# Minibinder design against a Kosakonia MarR-family regulator

Target, a MarR-family DNA-binding transcriptional regulator from Kosakonia: MDNPGLLSSVHLLYLASHNLRLLIDEKVKEYELGFNSWMVLVFIRNEPALLTQREIAARLGLKEPSVGELIKQLMKRKYLARAVDVHDRRKYAIKITAPGMATYDAVQQALMPVLGDVFNALDLSHLQKALTTILLTTKEYIAEGE

Starting design, an 86-residue helical minibinder: GIRADMEALLDKYSNLSYLSRIPVIEAQYDIFRKHARESGVSKEDRKRGHRLILKAKNEVIDAKDSAEWLQIAKDLAAELIAIVES

Predicted starting complex, target first:
């Protein structure tokens, strides 16, 4: 017998995620960004350790070639640059530039009030716990299918 | 083995941001799954590892500062190592 509450939850989770991506895409496009390239900037701007393309891909749930293209575009716009690490045999570490930081700050100023309104009535801790439970459990099934 | 992989992971992130809390716990799970498979860890013990990861994710969401967050990750590493090496 079907579980209508379960099916409804799957549908609503997809719709909420989809609409959130569309909203963010629309808000960041005037800065020549999309959702994924914005998230790349978020991780790099806020991570004290230098991140590699593999690490960025893991955090976004993307394939490495897709992240490579995002980074290439951000470097073309001079928002990102390669970091030189004399102790790490020139690994592919990525850092945000001064123009990238300025763009990130402008985007965050425009975007955070809108996201604040979207999430205003929610208990973020409870939401994060629910989402991470779903993520961990689905990851386990996906890994078993591989 | 698993101890070396966990130590390398936690050394890299010893100076953690709030955005690293969940990614590091997920990386610990990936390390655990790889070693549990290679070592033939029982299905019951793999499920125990899964429950430990869920618990740690919930705890780091509520952690007050990076010291508390880091301690949660260290305790998790010790528990997962114990499962694989037992």
């Amino acid at each position: 017998m079907d579980n209508p509450g379960l099916l409804s939850s799957v549908h609503l989770l997809y719709l909420a995620s989809h609409n959130l991506r569309l909203l963010i895409d629309e808000k960041v496009k005037e800065y020549e960004l999309g959702f994924n390239s914005w998230m790349v900037l978020v991780f790099i701007r806020n991570e004290p350790a230098l991140l590699t393309q593999r690490e960025i891909a893991a955090r976004l749930g993307l394939k490495e070639p897709s992240v490579g293209e995002l980074i290439k575009q951000l470097m073309k716009r001079k928002y990102l640059a390669r970091a030189v690490d004399v102790h790490d045999r020139r690994k592919y570490a990525i850092k945000i530039t001064a123009p990238g930081m300025a763009t990130y700050d402008a985007v965050q100023q425009a975007l955070m009030p809108v996201l604040g309104d979207v999430f205003n009535a929610l208990d973020l801790s409870h939401l994060q716990k629910a989402l991470t439970t779903i993520l961990l459990t689905t990851k386990e099934y996906i890994a078993e299918g591989e | 083995g698993i101890r070396a992989d966990m130590e390398a992971l936690l050394d890299k992130y010893s100076n953690l941001s709030y955005l690293s809390r969940i990614p590091v716990i997920e990386a610990q799970y990936d390390i655990f799954r790889k070693h549990a498979r290679e070592s033939g860890v029982s299905k019951e013990d793999r499920k125990r590892g899964h429950r430990l990861i869920l618990k740690a994710k919930n705890e780091v969401i509520d952690a007050k500062d990076s010291a508390e967050w880091l301690q949660i990750a260290k305790d998790l590493a010790a528990e997962l190592i114990a499962i694989v090496e037992s």

The site had two parts. Binder helices 2 and 3 lay against the target's C-terminal helix, from Ser125 to Glu140, while binder residues between Lys12 and Pro23 reached target Asn46, Glu47, Glu55 and Arg59. All structures and binding outcomes here were predicted computationally, and none was measured. Each step was compared with the baseline, the best design up to that point.

## 1. L54M/I61D

In binder helix 3, Leu54 rested on target Leu136, and Ile61 lay against target Ser125, Gln128 and Lys129. The variant was predicted to bind more weakly and was dropped. It could not be placed reliably on the target. Aspartate probably made a poor substitute for isoleucine's nonpolar surface, although the more flexible methionine may also have contributed.

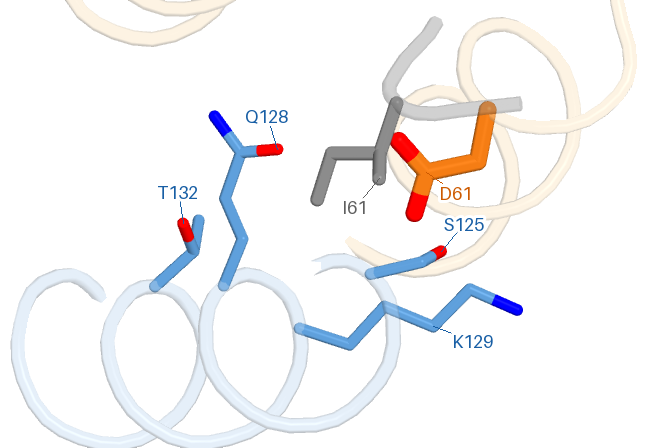
I61D beside target Ser125, Gln128, Lys129 and Thr132, with the old side chain in gray, the new one in orange and target residues in blue. Only one of the repeated predictions is pictured each time, with dashes for its possible hydrogen bonds; the discussion ignores those that don't recur across predictions.

## 2. L54E

This mutation put a carboxylate in place of binder Leu54, the neighbor of target Leu136. Computed binding went down, so the leucine stayed. The binding position became uncertain, plausibly because a charged group pressed against a leucine loses water and gains no polar partner.

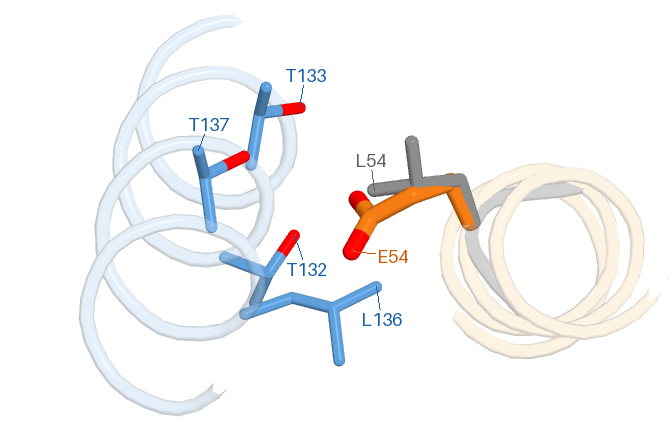
L54E, overlaid on the earlier design's pose, with target Thr132, Thr133, Leu136 and Thr137.

## 3. K12R/I53R

Lys12 in binder helix 1 formed a salt bridge with target Glu55, and Ile53 in helix 3 touched target Leu136. The pair was predicted to destabilize the complex and was discarded. No dependable binding geometry emerged. Arginine preserved the charge at 12 but introduced one beside Leu136 at 53, making I53R the likelier cause, though neither was tested alone.

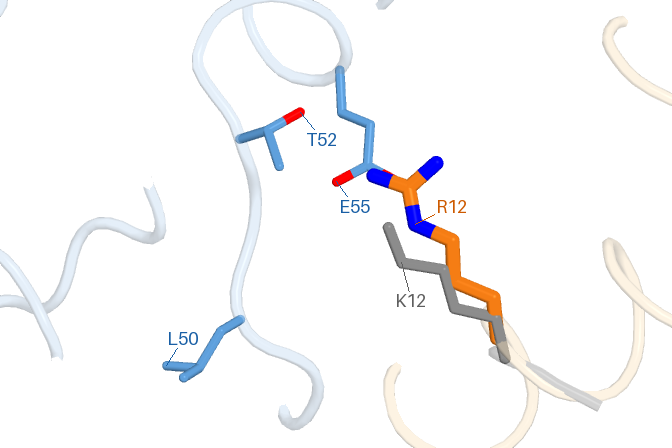
K12R, overlaid on the earlier design's pose, with target Leu50, Thr52 and Glu55.

## 4. Y29F/H50F

Binder Tyr29 in helix 2 and His50 in helix 3 both hydrogen-bonded to target Glu140, and His50 also leaned against it. With phenylalanine at both positions, computed binding rose sharply, and this design became the baseline.

Phe29 lay against target Leu136, Lys139 and Glu140, and Phe50 against Leu136 and Thr137. Binder Ile53 lost contact with Leu136, while Arg33 gained contact with target Lys139, including a hydrogen bond to its backbone, and the Ser20 backbone bonded to target Glu47. Covering Leu136 and the nearby side-chain carbons was probably worth more than the hydrogen bonds to Glu140, which water could replace. The gain belonged to the pair.

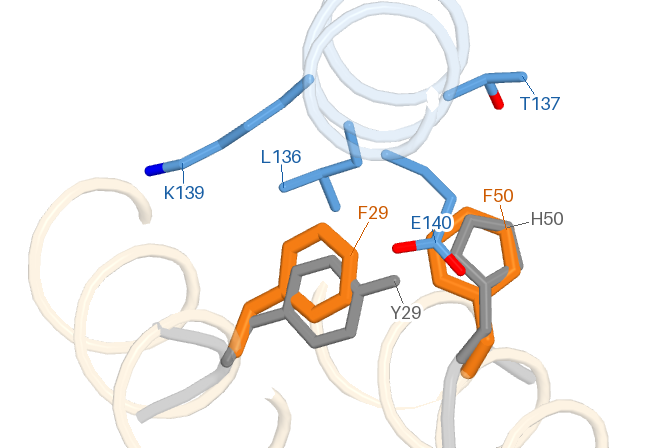
Y29F and H50F with target Leu136, Thr137, Lys139 and Glu140.

## 5. S20R/I61V

Ser20 in binder helix 2 hydrogen-bonded to target Glu47 and Arg59, while Ile61 still covered target Ser125, Gln128 and Lys129. This variant was predicted to bind far more weakly and was set aside. Its placement was unreliable. Arginine may have crowded the serine's niche and repelled Arg59, and valine offered less nonpolar surface than isoleucine, but the two effects could not be separated.

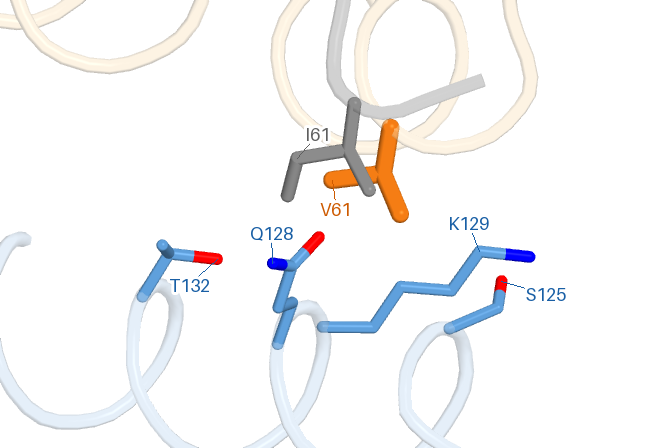
I61V with target Ser125, Gln128, Lys129 and Thr132.

## 6. L19F/N58D

Binder Leu19 in helix 2 touched target Asn46, and Asn58 in helix 3 touched target Lys129. Together the mutations were predicted to stabilize the complex, and both were carried forward.

Phe19 kept the Asn46 contact and also reached target Val42, while the backbone hydrogen bond from binder Ser20 to Glu47 disappeared. Asp58 stayed against Lys129 without a salt bridge. The larger ring probably buried more nonpolar surface, and the negative charge may have suited the lysine, so either could have helped.

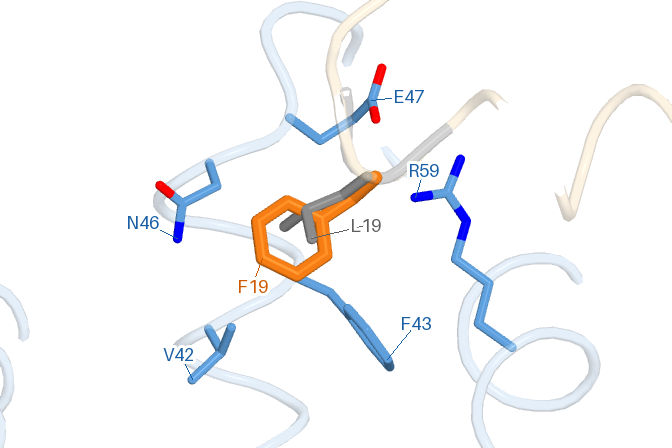
L19F with target Val42, Phe43, Asn46, Glu47 and Arg59.

## 7. R21Y/K57E

Arg21 in binder helix 2 hydrogen-bonded to target Gln128. Lys57 in helix 3 lay along target Thr132, Thr133 and Leu136, hydrogen-bonding to both threonines and the Lys129 backbone. Computed binding fell steeply, and the baseline stood.

The variant had no trustworthy position on the target. Glutamate is shorter than lysine and cannot donate a hydrogen bond to a backbone carbonyl, so it probably broke this network. Replacing Arg21 may have added to the loss.

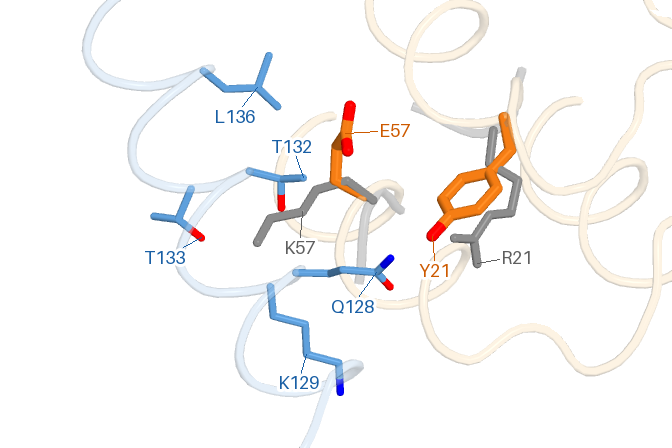
R21Y and K57E with target Gln128, Lys129, Thr132, Thr133 and Leu136.

## 8. R33H

Arg33 in binder helix 2 touched target Lys139 and hydrogen-bonded to its backbone, which brought like charges close together. The histidine variant was predicted to bind more tightly and became the baseline.

His33 hydrogen-bonded to the backbone of target Ala143 and nestled against Ala143 and Glu144. Binder Phe29 also reached Ala143, Arg46 formed a salt bridge with target Glu144, and Ser17 bonded to the target Asn46 backbone. A shorter, mostly neutral side chain likely relieved repulsion from Lys139 and let the binder settle against the end of the target helix.

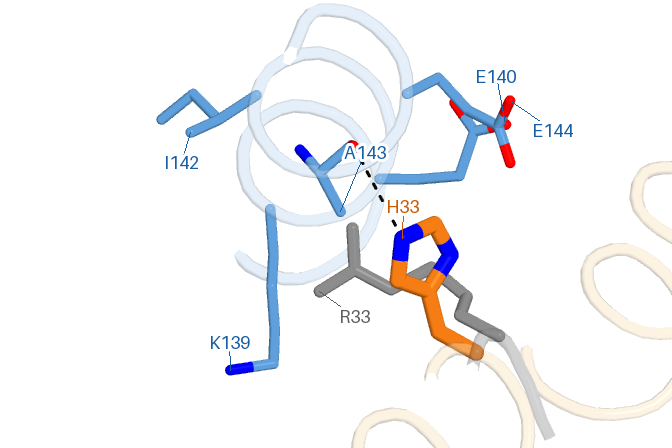
R33H with target Lys139, Glu140, Ile142, Ala143 and Glu144.

## 9. E7K/E38L

Neither Glu7 in binder helix 1 nor Glu38 in helix 2 touched the target consistently. Computed binding was essentially unchanged, and the pair was not kept. Lys7 and Leu38 also stayed clear of the target, which probably explained why removing these negative charges mattered little.

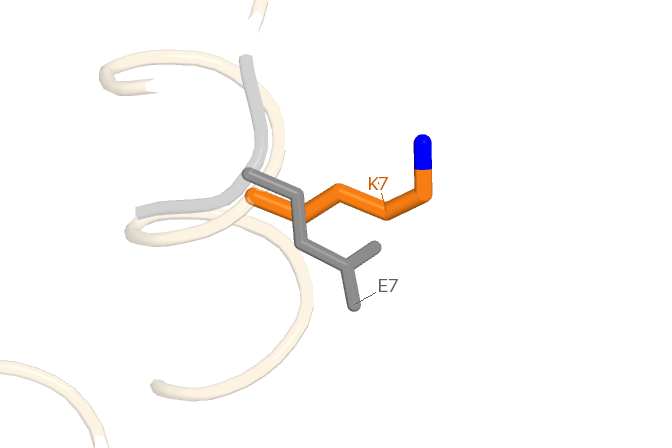
E7K, with no target residue near enough to show.

## 10. F50H/D58N

These mutations restored two starting residues in binder helix 3, where Phe50 contacted target Leu136, Thr137 and Glu140, and Asp58 contacted Lys129. The reversion was predicted to weaken binding, so Phe50 and Asp58 remained.

His50 regained its hydrogen bond to Glu140 and touched Leu136, but not Thr137. Asn58 still met Lys129. The result was consistent with nonpolar coverage outweighing that hydrogen bond, although losing the charge beside Lys129 could also have explained it.

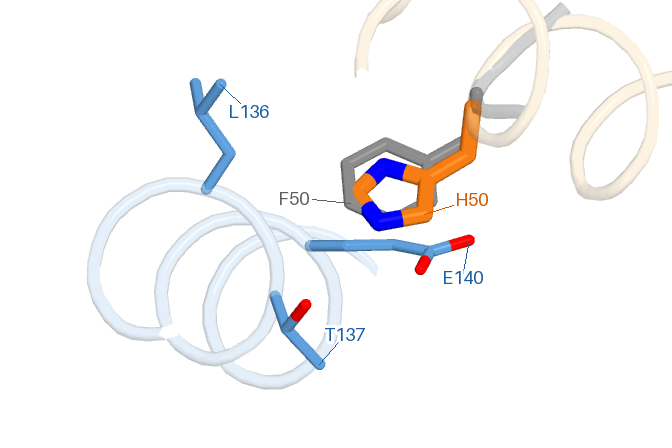
F50H with target Leu136, Thr137 and Glu140.

## 11. E38L/E79K

Binder Glu38 and Glu79, the latter in helix 4, both lay outside the interface. The variant was predicted to bind about as tightly as the baseline, which was retained. Neither new side chain found a lasting partner on the target.

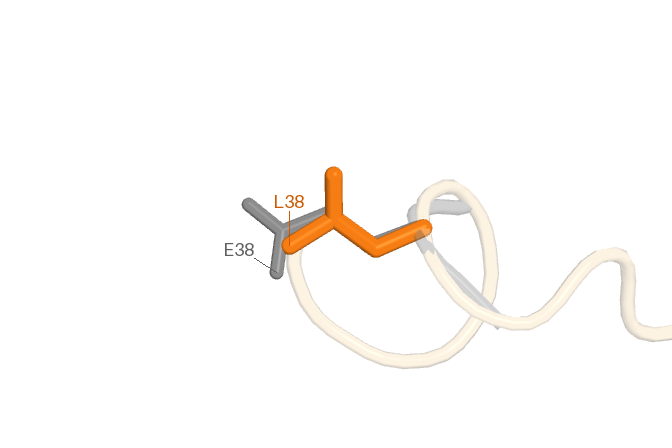
E38L, with no target residue in range.

## 12. E7K/H35N

Like Glu7, His35 in binder helix 2 had no persistent target contact. Computed binding held level, and neither mutation was adopted. Lys7 and Asn35 were apparently too far from the target to matter.

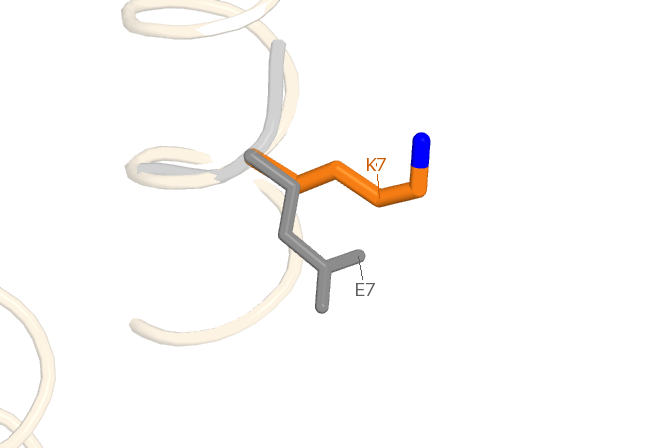
E7K, without any nearby target residue.

## 13. S39A

Ser39 in binder helix 2 sat away from the interface. Removing its hydroxyl left the predicted stability of the complex much the same, and the serine stayed. Alanine generally favors helices, but it added no target contact here.

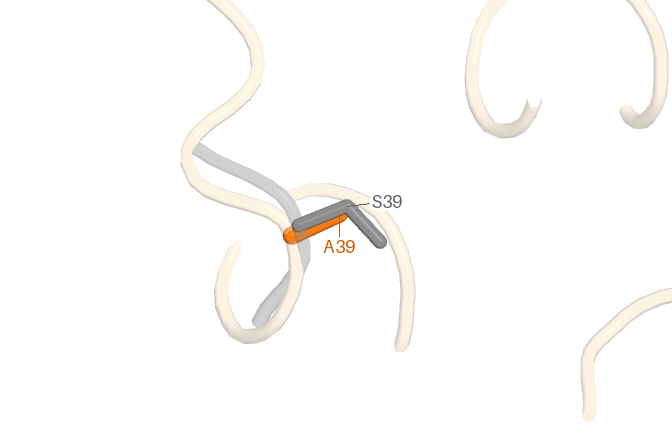
S39A, with no target residue close enough to draw.

## 14. E38L

Binder Glu38, which did not engage the target, was now replaced alone. Computed binding showed no clear change, and the baseline was kept. Leu38 remained off the interface. Binder Lys12 gained a hydrogen bond to the target Leu50 backbone, with no evident benefit.

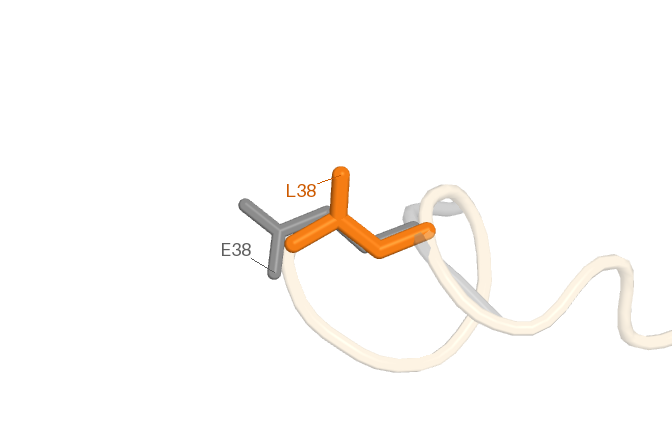
E38L, with no target residue nearby.

## 15. E79K

This mutation reversed the charge of binder Glu79, which had no regular partner on the target. Predicted binding stayed about even, so it was not carried forward. Lys79 made no stable contact either, suggesting that charge here had little influence.

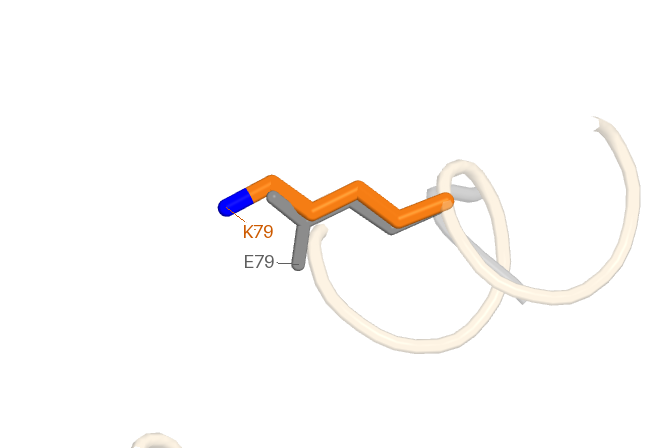
E79K, with no target residue within view.

## 16. R37K/E38L

Arg37 in binder helix 2 hydrogen-bonded to the backbone of target Ala143, while Glu38 lay outside the interface. The complex was predicted to be about as stable as before, and the baseline held.

Lys37 only grazed target Ala143 and Glu146, Leu38 stayed clear, and the bond from binder Lys12 to the target Leu50 backbone reappeared. The Arg37 hydrogen bond was probably dispensable at this edge of the site, or its loss was offset.

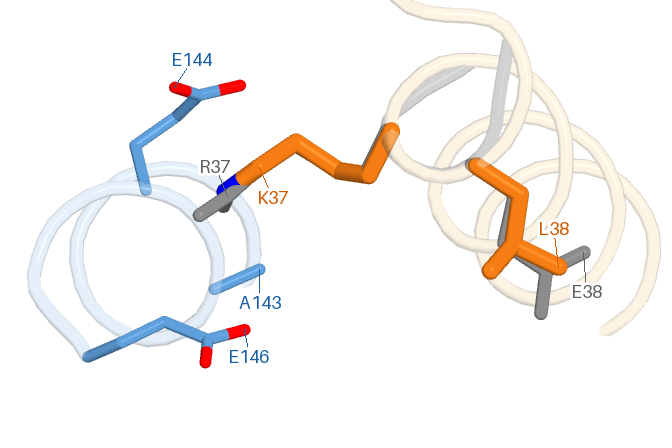
R37K and E38L with target Ala143, Glu144 and Glu146.

## The final design and the target's preferences

The best design came from step 8 and carried L19F/Y29F/R33H/H50F/N58D. It was predicted to bind far more tightly than the starting design, with a confidently modelled interface.

Final sequence: GIRADMEALLDKYSNLSYFSRIPVIEAQFDIFHKHARESGVSKEDRKRGFRLILKAKDEVIDAKDSAEWLQIAKDLAAELIAIVES

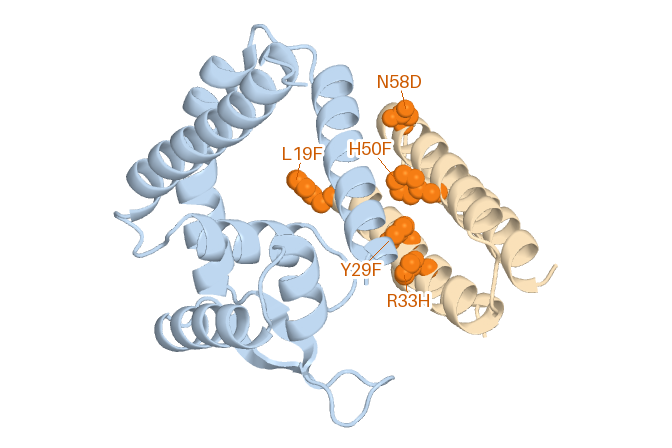
The final complex, with the target in pale blue, the binder in pale orange and side chains that differ from the start as orange spheres.

The predictions favored nonpolar coverage around target Leu136 and the adjoining helix surface, supplied by binder Phe29, Phe50 and Leu54. They disfavored a negative charge at binder position 54, and favored histidine over arginine at 33, where a positive charge approached target Lys139. These two preferences rested on single mutations and were the most directly supported.

Paired mutations gave less certain support to an aromatic ring at binder position 19 for target Val42 and Asn46, a small hydrogen-bonding residue at 20 for Glu47 and Arg59, and arginine at 21 for Gln128. They also pointed to a long hydrogen-bond donor at 57 for Thr132 and Thr133, with aspartate at 58 and isoleucine at 61 beside Lys129. Bulky cations at binder positions 20 and 53, an acid at 57 and smaller residues at 61 all appeared in variants with weaker computed binding.

Salt bridges from binder Lys12, Asp30, Arg46 and Asp62 to target Glu55, Lys139, Glu144 and Lys129, respectively, bordered the modelled interface, though their individual value was not established. The changes tried at binder positions 7, 35, 37, 38, 39 and 79 offered no predicted gain.